How does a binder grip a small nonpolar patch surrounded by charges of both signs? That is the problem posed by our target, a bacterial SCP orthologue domain-containing protein from Actinomycetes, where prolines, alanines and a phenylalanine lie among arginines and glutamates.

Target sequence: MFKPSPKVVAALRGRIDDASLDAELARKRPDLTSLLLRVARDEDGDLGRELTAAVCRAGCALLGERHPGASIEVRVPPFAAVQIGFGSGPRHTRGTPPNVVEFEPQTFIDLAVGRTAWAAAPKRASGVHADEAEAAFPLT

Our starting minibinder, 63 residues long: MSDLEKAEEHLEEILYMIKDGDGSKDDLKYMFNMVMEKLEPNKDKLTKKQKKLIKEVEKELKR

Backbone model:
Amino acid sequence: MFKPSPKVVAALRGRIDDASLDAELARKRPDLTSLLLRVARDEDGDLGRELTAAVCRAGCALLGERHPGASIEVRVPPFAAVQIGFGSGPRHTRGTPPNVVEFEPQTFIDLAVGRTAWAAAPKRASGVHADEAEAAFPLT
Amino acid sequence: MSDLEKAEEHLEEILYMIKDGDGSKDDLKYMFNMVMEKLEPNKDKLTKKQKKLIKEVEKELKR
């Protein structure tokens, strides 16, 4: 869930239709996640600092919501990190080194919206299970 | 860009998010700790500006 803020709302103005944004903001518990991912997918270019940070944070929150667990940590410094879980098998975090995958913000966004495949995405990965995070992408 | 320069940029972004109320204090503390871990091998090369920035982020995270 991504709670609206004035700066993120202002950054979305002019990038998506006002009717969609206003409808979301009028909800009892507004959540900008879908709108942020839509803008990121539709605009392959400079989103600016506010939307880049918002998409990274919303994307990580969505990953954690869809894949609750603590077997893999996804990092998108400086904006976001989340722990997620995968598979029906045993978790290997007990007595096992942490599984970590780290992306630059734009790489994370490209993965999230399906613009880049996991194998082609520059990343820093550690741990035998870090690549299991591939199954979580794209988010759209 | 050097590791310290990248850490400085990340600290500036964390401070911006703290002051803007963007993100939870727990998440921002976690991001700060990751930056501090990455800069640790070069902590003896920190400039006065960088040391001041670190202290400012620490102060804001405790407020």
């Amino acid at each position: 869930m991504f709670k609206p803020s004035p700066k993120v709302v202002a950054a979305l103005r002019g990038r998506i239709d006002d009717a969609s944004l206003d409808a979301e903001l009028a909800r009892k518990r507004p959540d900008l996640t879908s709108l942020l991912l839509r803008v990121a997918r539709d605009e392959d270019g400079d989103l600016g600092r506010e939307l880049t940070a918002a998409v990274c944070r919303a994307g990580c929150a969505l990953l954690g919501e869809r894949h609750p667990g603590a077997s893999i940590e996804v990092r998108v410094p400086p904006f976001a990190a989340v722990q997620i879980g995968f598979g029906s098998g045993p978790r290997h975090t007990r007595g096992t080194p942490p599984n970590v995958v780290e992306f630059e913000p734009q790489t994370f966004i490209d993965l999230a919206v399906g613009r880049t495949a996991w194998a082609a995405a520059p990343k820093r990965a550690s741990g035998v299970h870090a690549d299991e995070a591939e199954a979580a992408f794209p988010l759209t | 860009m050097s590791d310290l320069e990248k850490a400085e940029e990340h600290l500036e972004e964390i401070l911006y998010m703290i002051k803007d109320g963007d993100g939870s204090k727990d998440d921002l503390k976690y991001m700060f700790n990751m930056v501090m871990e990455k800069l640790e091998p070069n902590k003896d090369k920190l400039t006065k500006k960088q040391k001041k920035l670190i202290k400012e982020v620490e102060k804001e995270l405790k407020r």

All structures and binding outcomes here are computational estimates, and none has been measured.

The binder starts with its first helix against the target's Pro77, Pro78 and Phe79, and its second across the neighbouring strands. Each substitution is made in the working design, the best binder so far, and judged against it.

Would you keep or drop a design with tyrosine in place of Met31?

Result: Drop it; predicted binding suffers badly. Met31, on the binder's second helix, rests against the target's Pro78, Ala80 and Ala81. With tyrosine, no reliable binding arrangement emerges, perhaps because the rigid ring is too bulky for this spot.

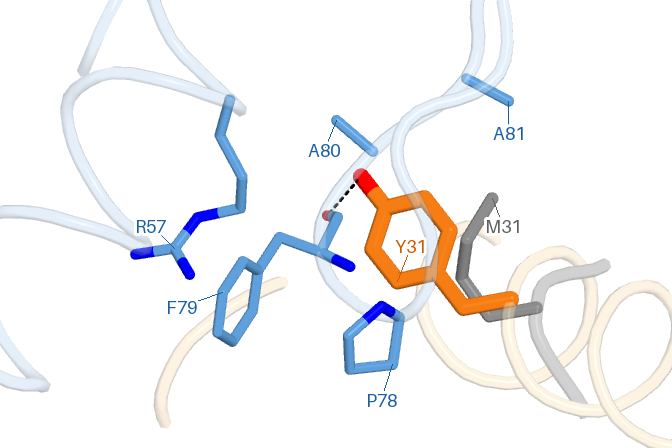
Tyrosine in place of Met31 near target Pro78, Ala80 and Ala81, with the old side chain gray, the new one orange and target residues blue. Dashes in these pictures mark polar contacts in a single prediction; the description keeps to bonds found in a majority of the models.

If we put valine in place of Ile14, should we expect the binder to improve?

Result: No, expect no meaningful change. Either side chain on the first helix only grazes the target's Pro78, so trimming a carbon probably costs little. Ile14 stays.

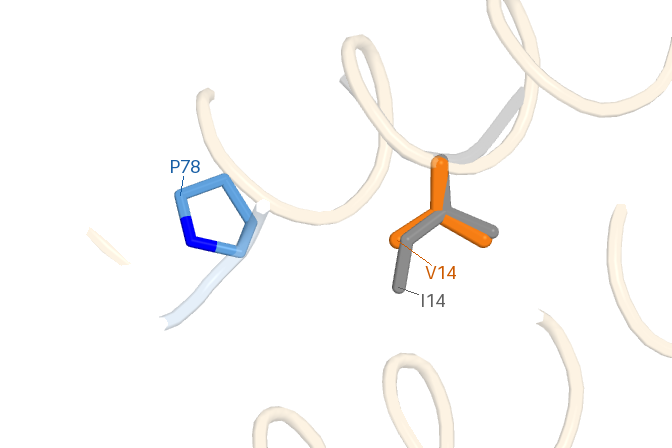
Valine in place of Ile14, beside target Pro78.

Would serine in place of Met31 hurt how this binder sticks?

Result: Yes, it's predicted to hurt. The binder's placement becomes uncertain. Small, polar serine probably cannot supply methionine's nonpolar contact with the target's Pro78, Ala80 and Ala81.

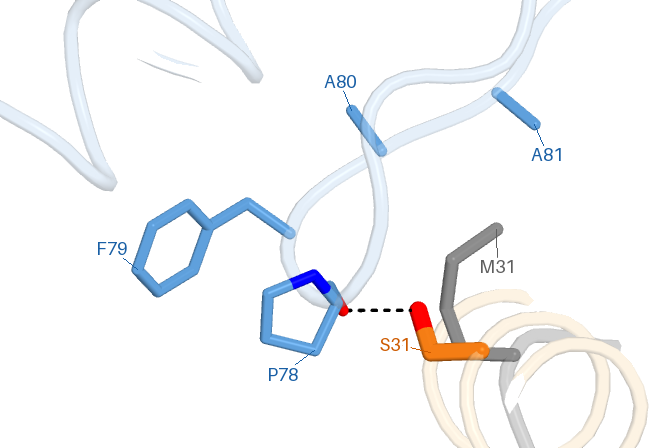
Serine in place of Met31, with target Pro78, Phe79, Ala80 and Ala81.

True or false: phenylalanine in place of His10 strengthens binding.

Result: False; predicted binding gets weaker. His10, on the binder's first helix, lies against the target's Pro77 and Pro78, and the variant finds no convincing fit. Aromatic rings often pair well with proline, but this larger ring may lack room.

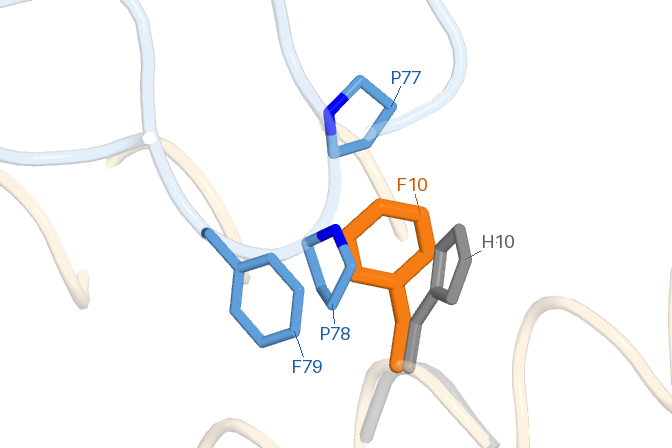
Phenylalanine in place of His10, overlaid on the working design's pose, with target Pro77, Pro78 and Phe79.

Would you keep or drop glycine in place of Asp20?

Result: Either way; predicted binding hardly shifts. Asp20, late in the binder's first helix, forms a salt bridge with the target's Lys7, which glycine scarcely reaches. That bridge seems to add little, as is common where water competes for charges. We continue with Asp20.

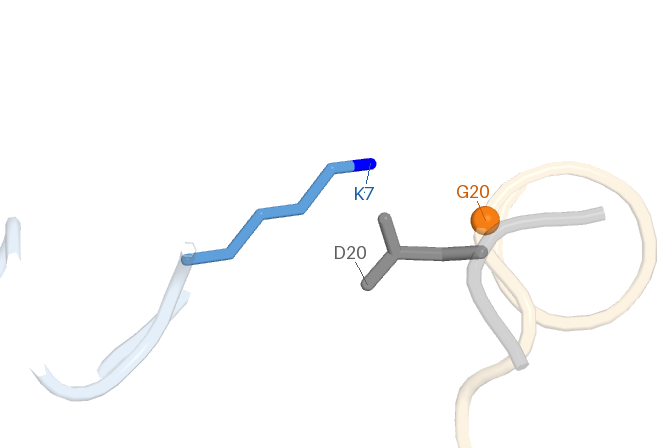
Glycine in place of Asp20, beside target Lys7.

With lysine in place of Tyr30, should we expect improvement?

Result: No, expect much the same binding. Tyr30, on the binder's second helix, touches the target's Ala81 and hydrogen-bonds to its Glu73. Lysine offers a salt bridge to that glutamate instead, apparently an even trade. Tyr30 remains.

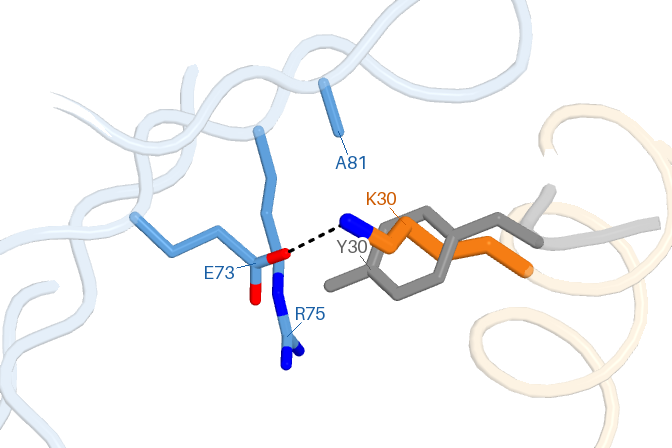
Lysine in place of Tyr30, with target Glu73, Arg75 and Ala81.

Would phenylalanine in place of Ile14 loosen the binder's hold?

Result: No, the prediction shows no real effect. The ring makes fuller contact with the target's Pro78 than isoleucine does, yet brings no benefit, which the contacts leave unexplained. We retain isoleucine.

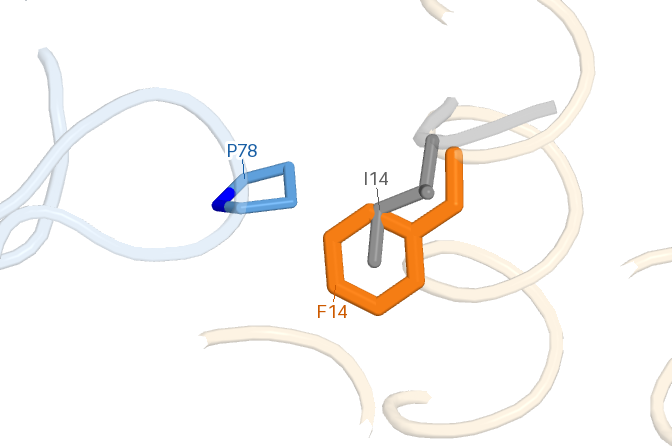
Phenylalanine in place of Ile14, beside target Pro78.

True or false: binding strengthens with glutamine in place of Tyr16, glutamate in place of Asp20, proline in place of Asp22 and leucine in place of Met34.

Result: False; computed binding is far weaker, with no dependable docking. In the working design, Tyr16 hydrogen-bonds to target Lys7 and Glu50, Asp20 pairs with that lysine, and Met34 leans on target Arg75. Disturbing these could matter, as could stiffening the binder's loop with proline, but we cannot single out a cause.

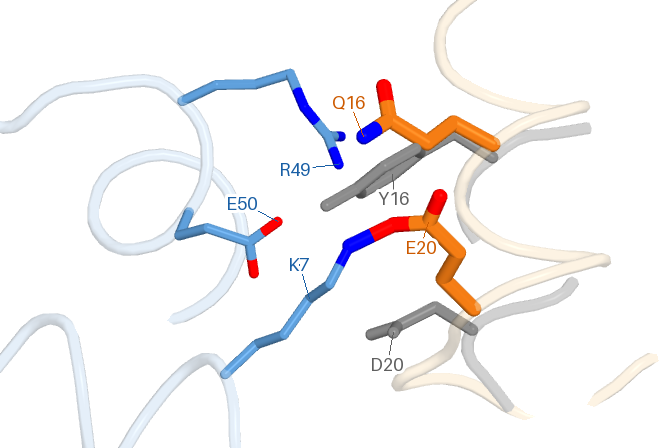
Glutamine in place of Tyr16 and glutamate in place of Asp20, with target Lys7, Arg49 and Glu50.

Would you keep a design with aspartate in place of Glu13, leucine in place of Met17, isoleucine in place of Asp20 and alanine in place of Gly23?

Result: Drop it; predicted binding falls sharply, and the complex cannot be modelled with confidence. Beforehand, the binder's Glu13 and Asp20 pair with target Arg49 and Lys7, while its Glu13 and Met17 meet target Phe79. Shortening the glutamate may break its bridge, and replacing glycine may strain the loop, but these effects are entangled.

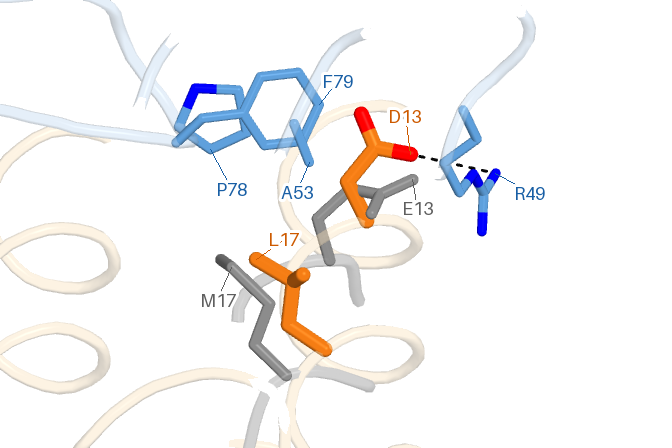
Aspartate in place of Glu13 and leucine in place of Met17, with target Arg49, Pro78 and Phe79.

If we introduce isoleucine in place of Lys38, should the binder improve?

Result: No, expect a decline. Lys38, on the binder's second helix, bridges to the target's Glu102, although it also sits near the like charge of target Arg124. Isoleucine leaves the docking uncertain. Losing all polar contact with the glutamate plausibly outweighs any relief from repulsion.

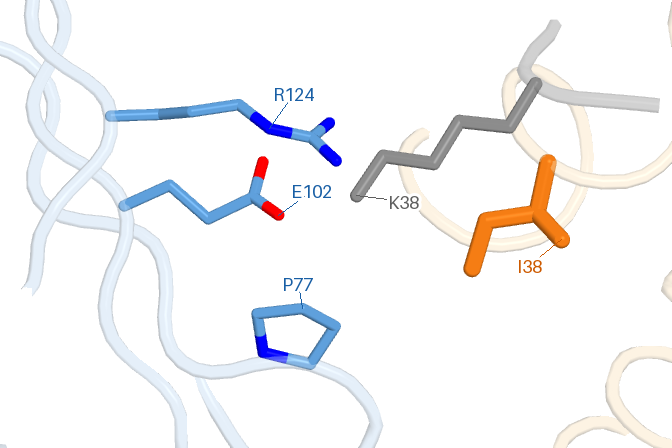
Isoleucine in place of Lys38, with target Pro77, Glu102 and Arg124.

Would leucine in place of Met31 hurt binding?

Result: No, it's actually predicted to help. Leucine preserves contact with the target's Pro78 and Ala80 and exchanges its Ala81 for Phe79, while the binder's Met34 picks up target Pro77. Unlike tyrosine or serine, leucine is both nonpolar and close to methionine in size, and its lower flexibility may make it cheaper to hold still. This becomes the working design.

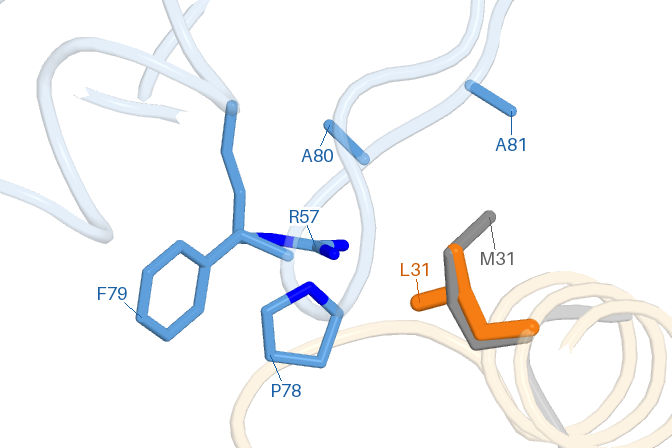
Leucine in place of Met31, with target Pro78, Phe79, Ala80 and Ala81.

True or false: the binder gains from phenylalanine in place of His10, asparagine in place of Asp20, valine in place of Tyr30 and aspartate in place of Glu37.

Result: False; predicted binding is much weaker, with no trustworthy pose. The phenylalanine has already hurt alone. Also at stake are binder Tyr30's hydrogen bonds to target Glu73 and Arg75, and the bridges from binder Asp20 and Glu37 to target Lys7 and Arg75. Each substitution's share is unknown.

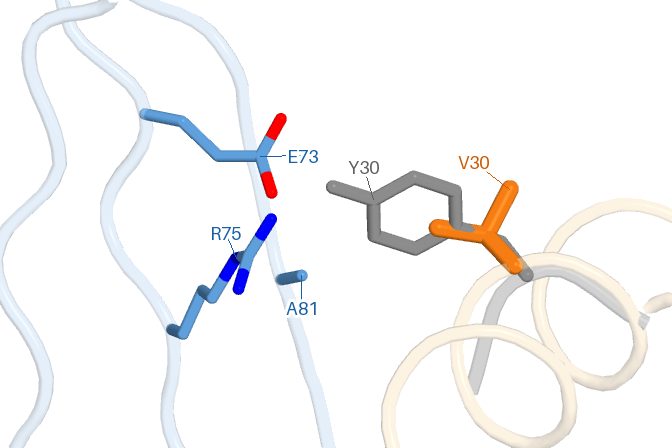
Valine in place of Tyr30, overlaid on the working design's pose, with target Glu73, Arg75 and Ala81.

Keep or drop: alanine in place of Glu9, glutamate in place of Tyr16, glutamine in place of Asp27 and tyrosine in place of Lys38?

Result: Keep it; predicted binding improves. The binder's Ala9 meets target Pro78, whereas glutamate had no steady partner. Its Glu16 forms a salt bridge with target Lys7, replacing tyrosine's hydrogen bonds, and its Gln27 gives up a bridge to target Arg57. Binder Tyr38 lies against target Arg75 and hydrogen-bonds to target Glu102, without putting a positive charge beside target Arg124.

The whole binder shifts, too: its Asp3 now pairs with target Arg124, and its Lys6 switches from target Glu104 to Glu102. No single substitution can claim the gain, and all four enter the working design.

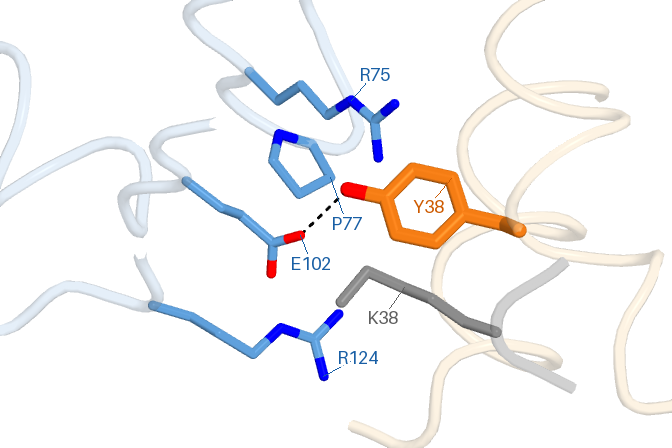
Tyrosine in place of Lys38, with target Arg75, Pro77, Glu102 and Arg124.

Should we expect improvement from asparagine in place of Lys6?

Result: No, expect a steep decline. Both residues touch the target's Pro77 from the first helix, but the shorter, neutral asparagine loses the salt bridge to target Glu102. That pairing appears valuable despite the nearby positive charge of target Arg124.

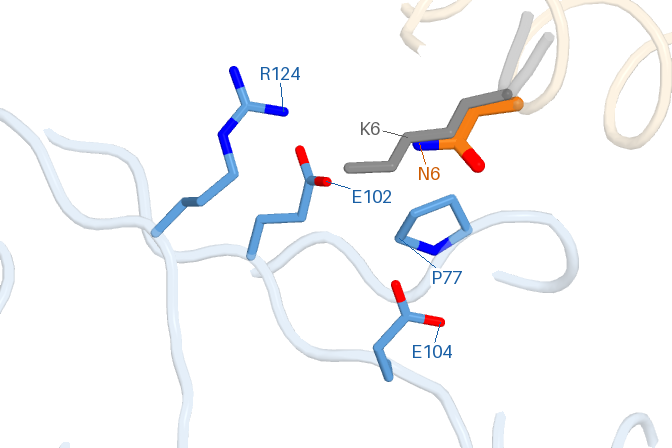
Asparagine in place of Lys6, with target Pro77, Glu102, Glu104 and Arg124.

Would it hurt to have tyrosine in place of both Lys6 and Met17, methionine in place of Tyr30 and aspartate in place of Leu31?

Result: Yes, it's predicted to hurt greatly. The binder docks differently, with its Tyr6 at target Ala53, Arg57 and Phe79, and its Tyr17 at the target's amino terminus. Binder Met30 keeps tyrosine's neighbours without the hydrogen bond, while its Asp31 only skims target Ala81. Losing the lysine's bridge and bringing charge to a nonpolar patch are both plausible causes, though neither is isolated here.

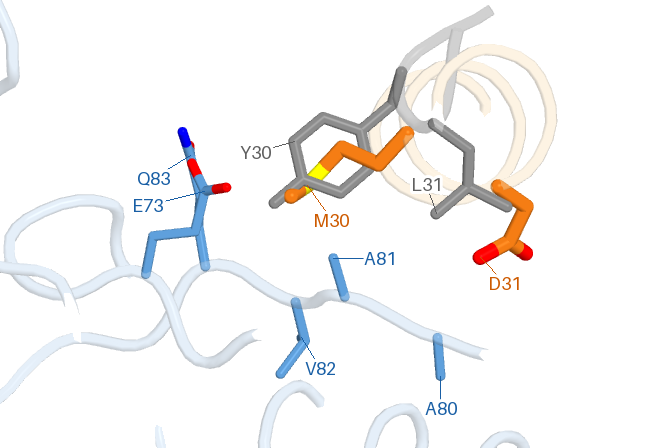
Methionine in place of Tyr30 and aspartate in place of Leu31, with target Glu73 and Ala80 through Gln83.

True or false: valine in place of His10 strengthens binding.

Result: True; predicted binding improves greatly. Valine stays against the target's Pro77 and Pro78, although histidine's hydrogen bond to the latter's backbone disappears. The binder's Met34 and Glu37 gain packing with target Pro77 and Arg75, while some contacts go, including binder Tyr30's hydrogen bond to target Glu73. Given phenylalanine's earlier decline, the prolines seem to prefer a neighbour that is compact as well as nonpolar. Val10 joins the working design.

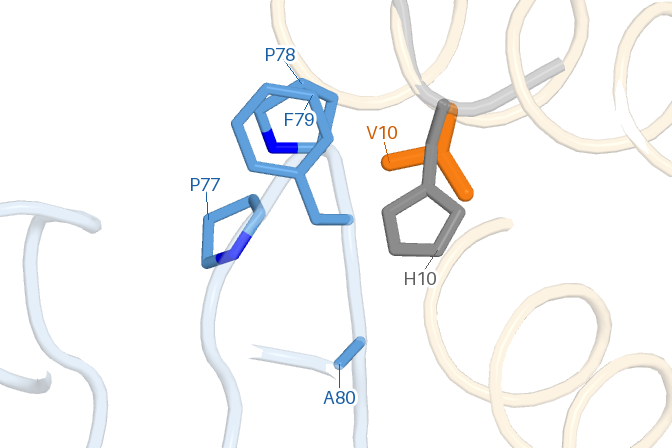
Valine in place of His10, with target Pro77, Pro78, Phe79 and Ala80.

Would you keep or drop phenylalanine in place of Met17?

Result: Drop it; modelled binding suffers severely. Either side chain reaches the target's Arg57 from the first helix, but the binder's Asp20 loses its packing against target Lys7. The stiff ring may nudge the helix, though the contacts hardly explain so large a fall.

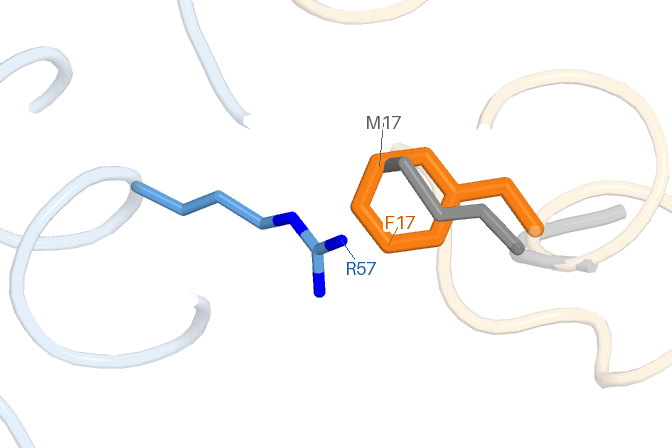
Phenylalanine in place of Met17, beside target Arg57.

The best design overall therefore carries Ala9, Val10, Glu16, Gln27, Leu31 and Tyr38. It is predicted to bind far better than the start, with a confidently modelled interface.

Its sequence: MSDLEKAEAVLEEILEMIKDGDGSKDQLKYLFNMVMEYLEPNKDKLTKKQKKLIKEVEKELKR

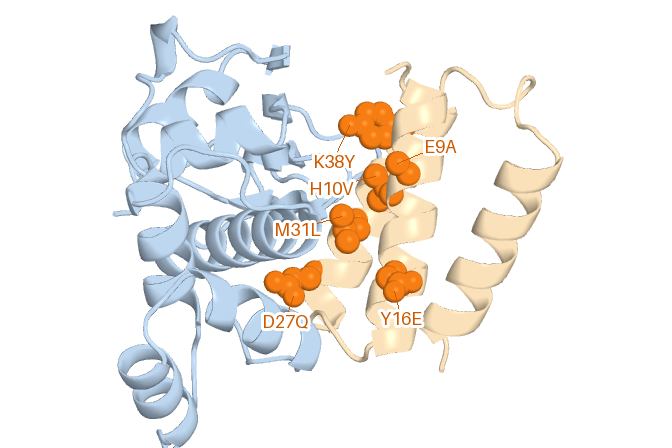
The final complex, with the target pale blue, the binder pale orange and side chains that differ from the start as orange spheres.

So what does this target want? At its nonpolar patch, Pro77 through Ala81, the predictions favor modestly sized aliphatic side chains: valine at binder position 10 and leucine at 31, each supported by a single substitution. Around that patch they favor polar partners, most clearly binder Lys6 for target Glu102, which binder Tyr38 also hydrogen-bonds. The favored model further pairs binder Asp3 with target Arg124, binder Glu13 with target Arg49 and Arg57, binder Glu16 with target Lys7, and binder Glu37 with target Arg75, although none of these is tested alone.

Binder positions 14, 20 and 30 look tolerant of the single substitutions tried in the starting design. The predictions advise against phenylalanine at 10 or 17, a bulky or polar residue at 31, and side chains at 6 or 38 that abandon polar contact with the target's Glu102.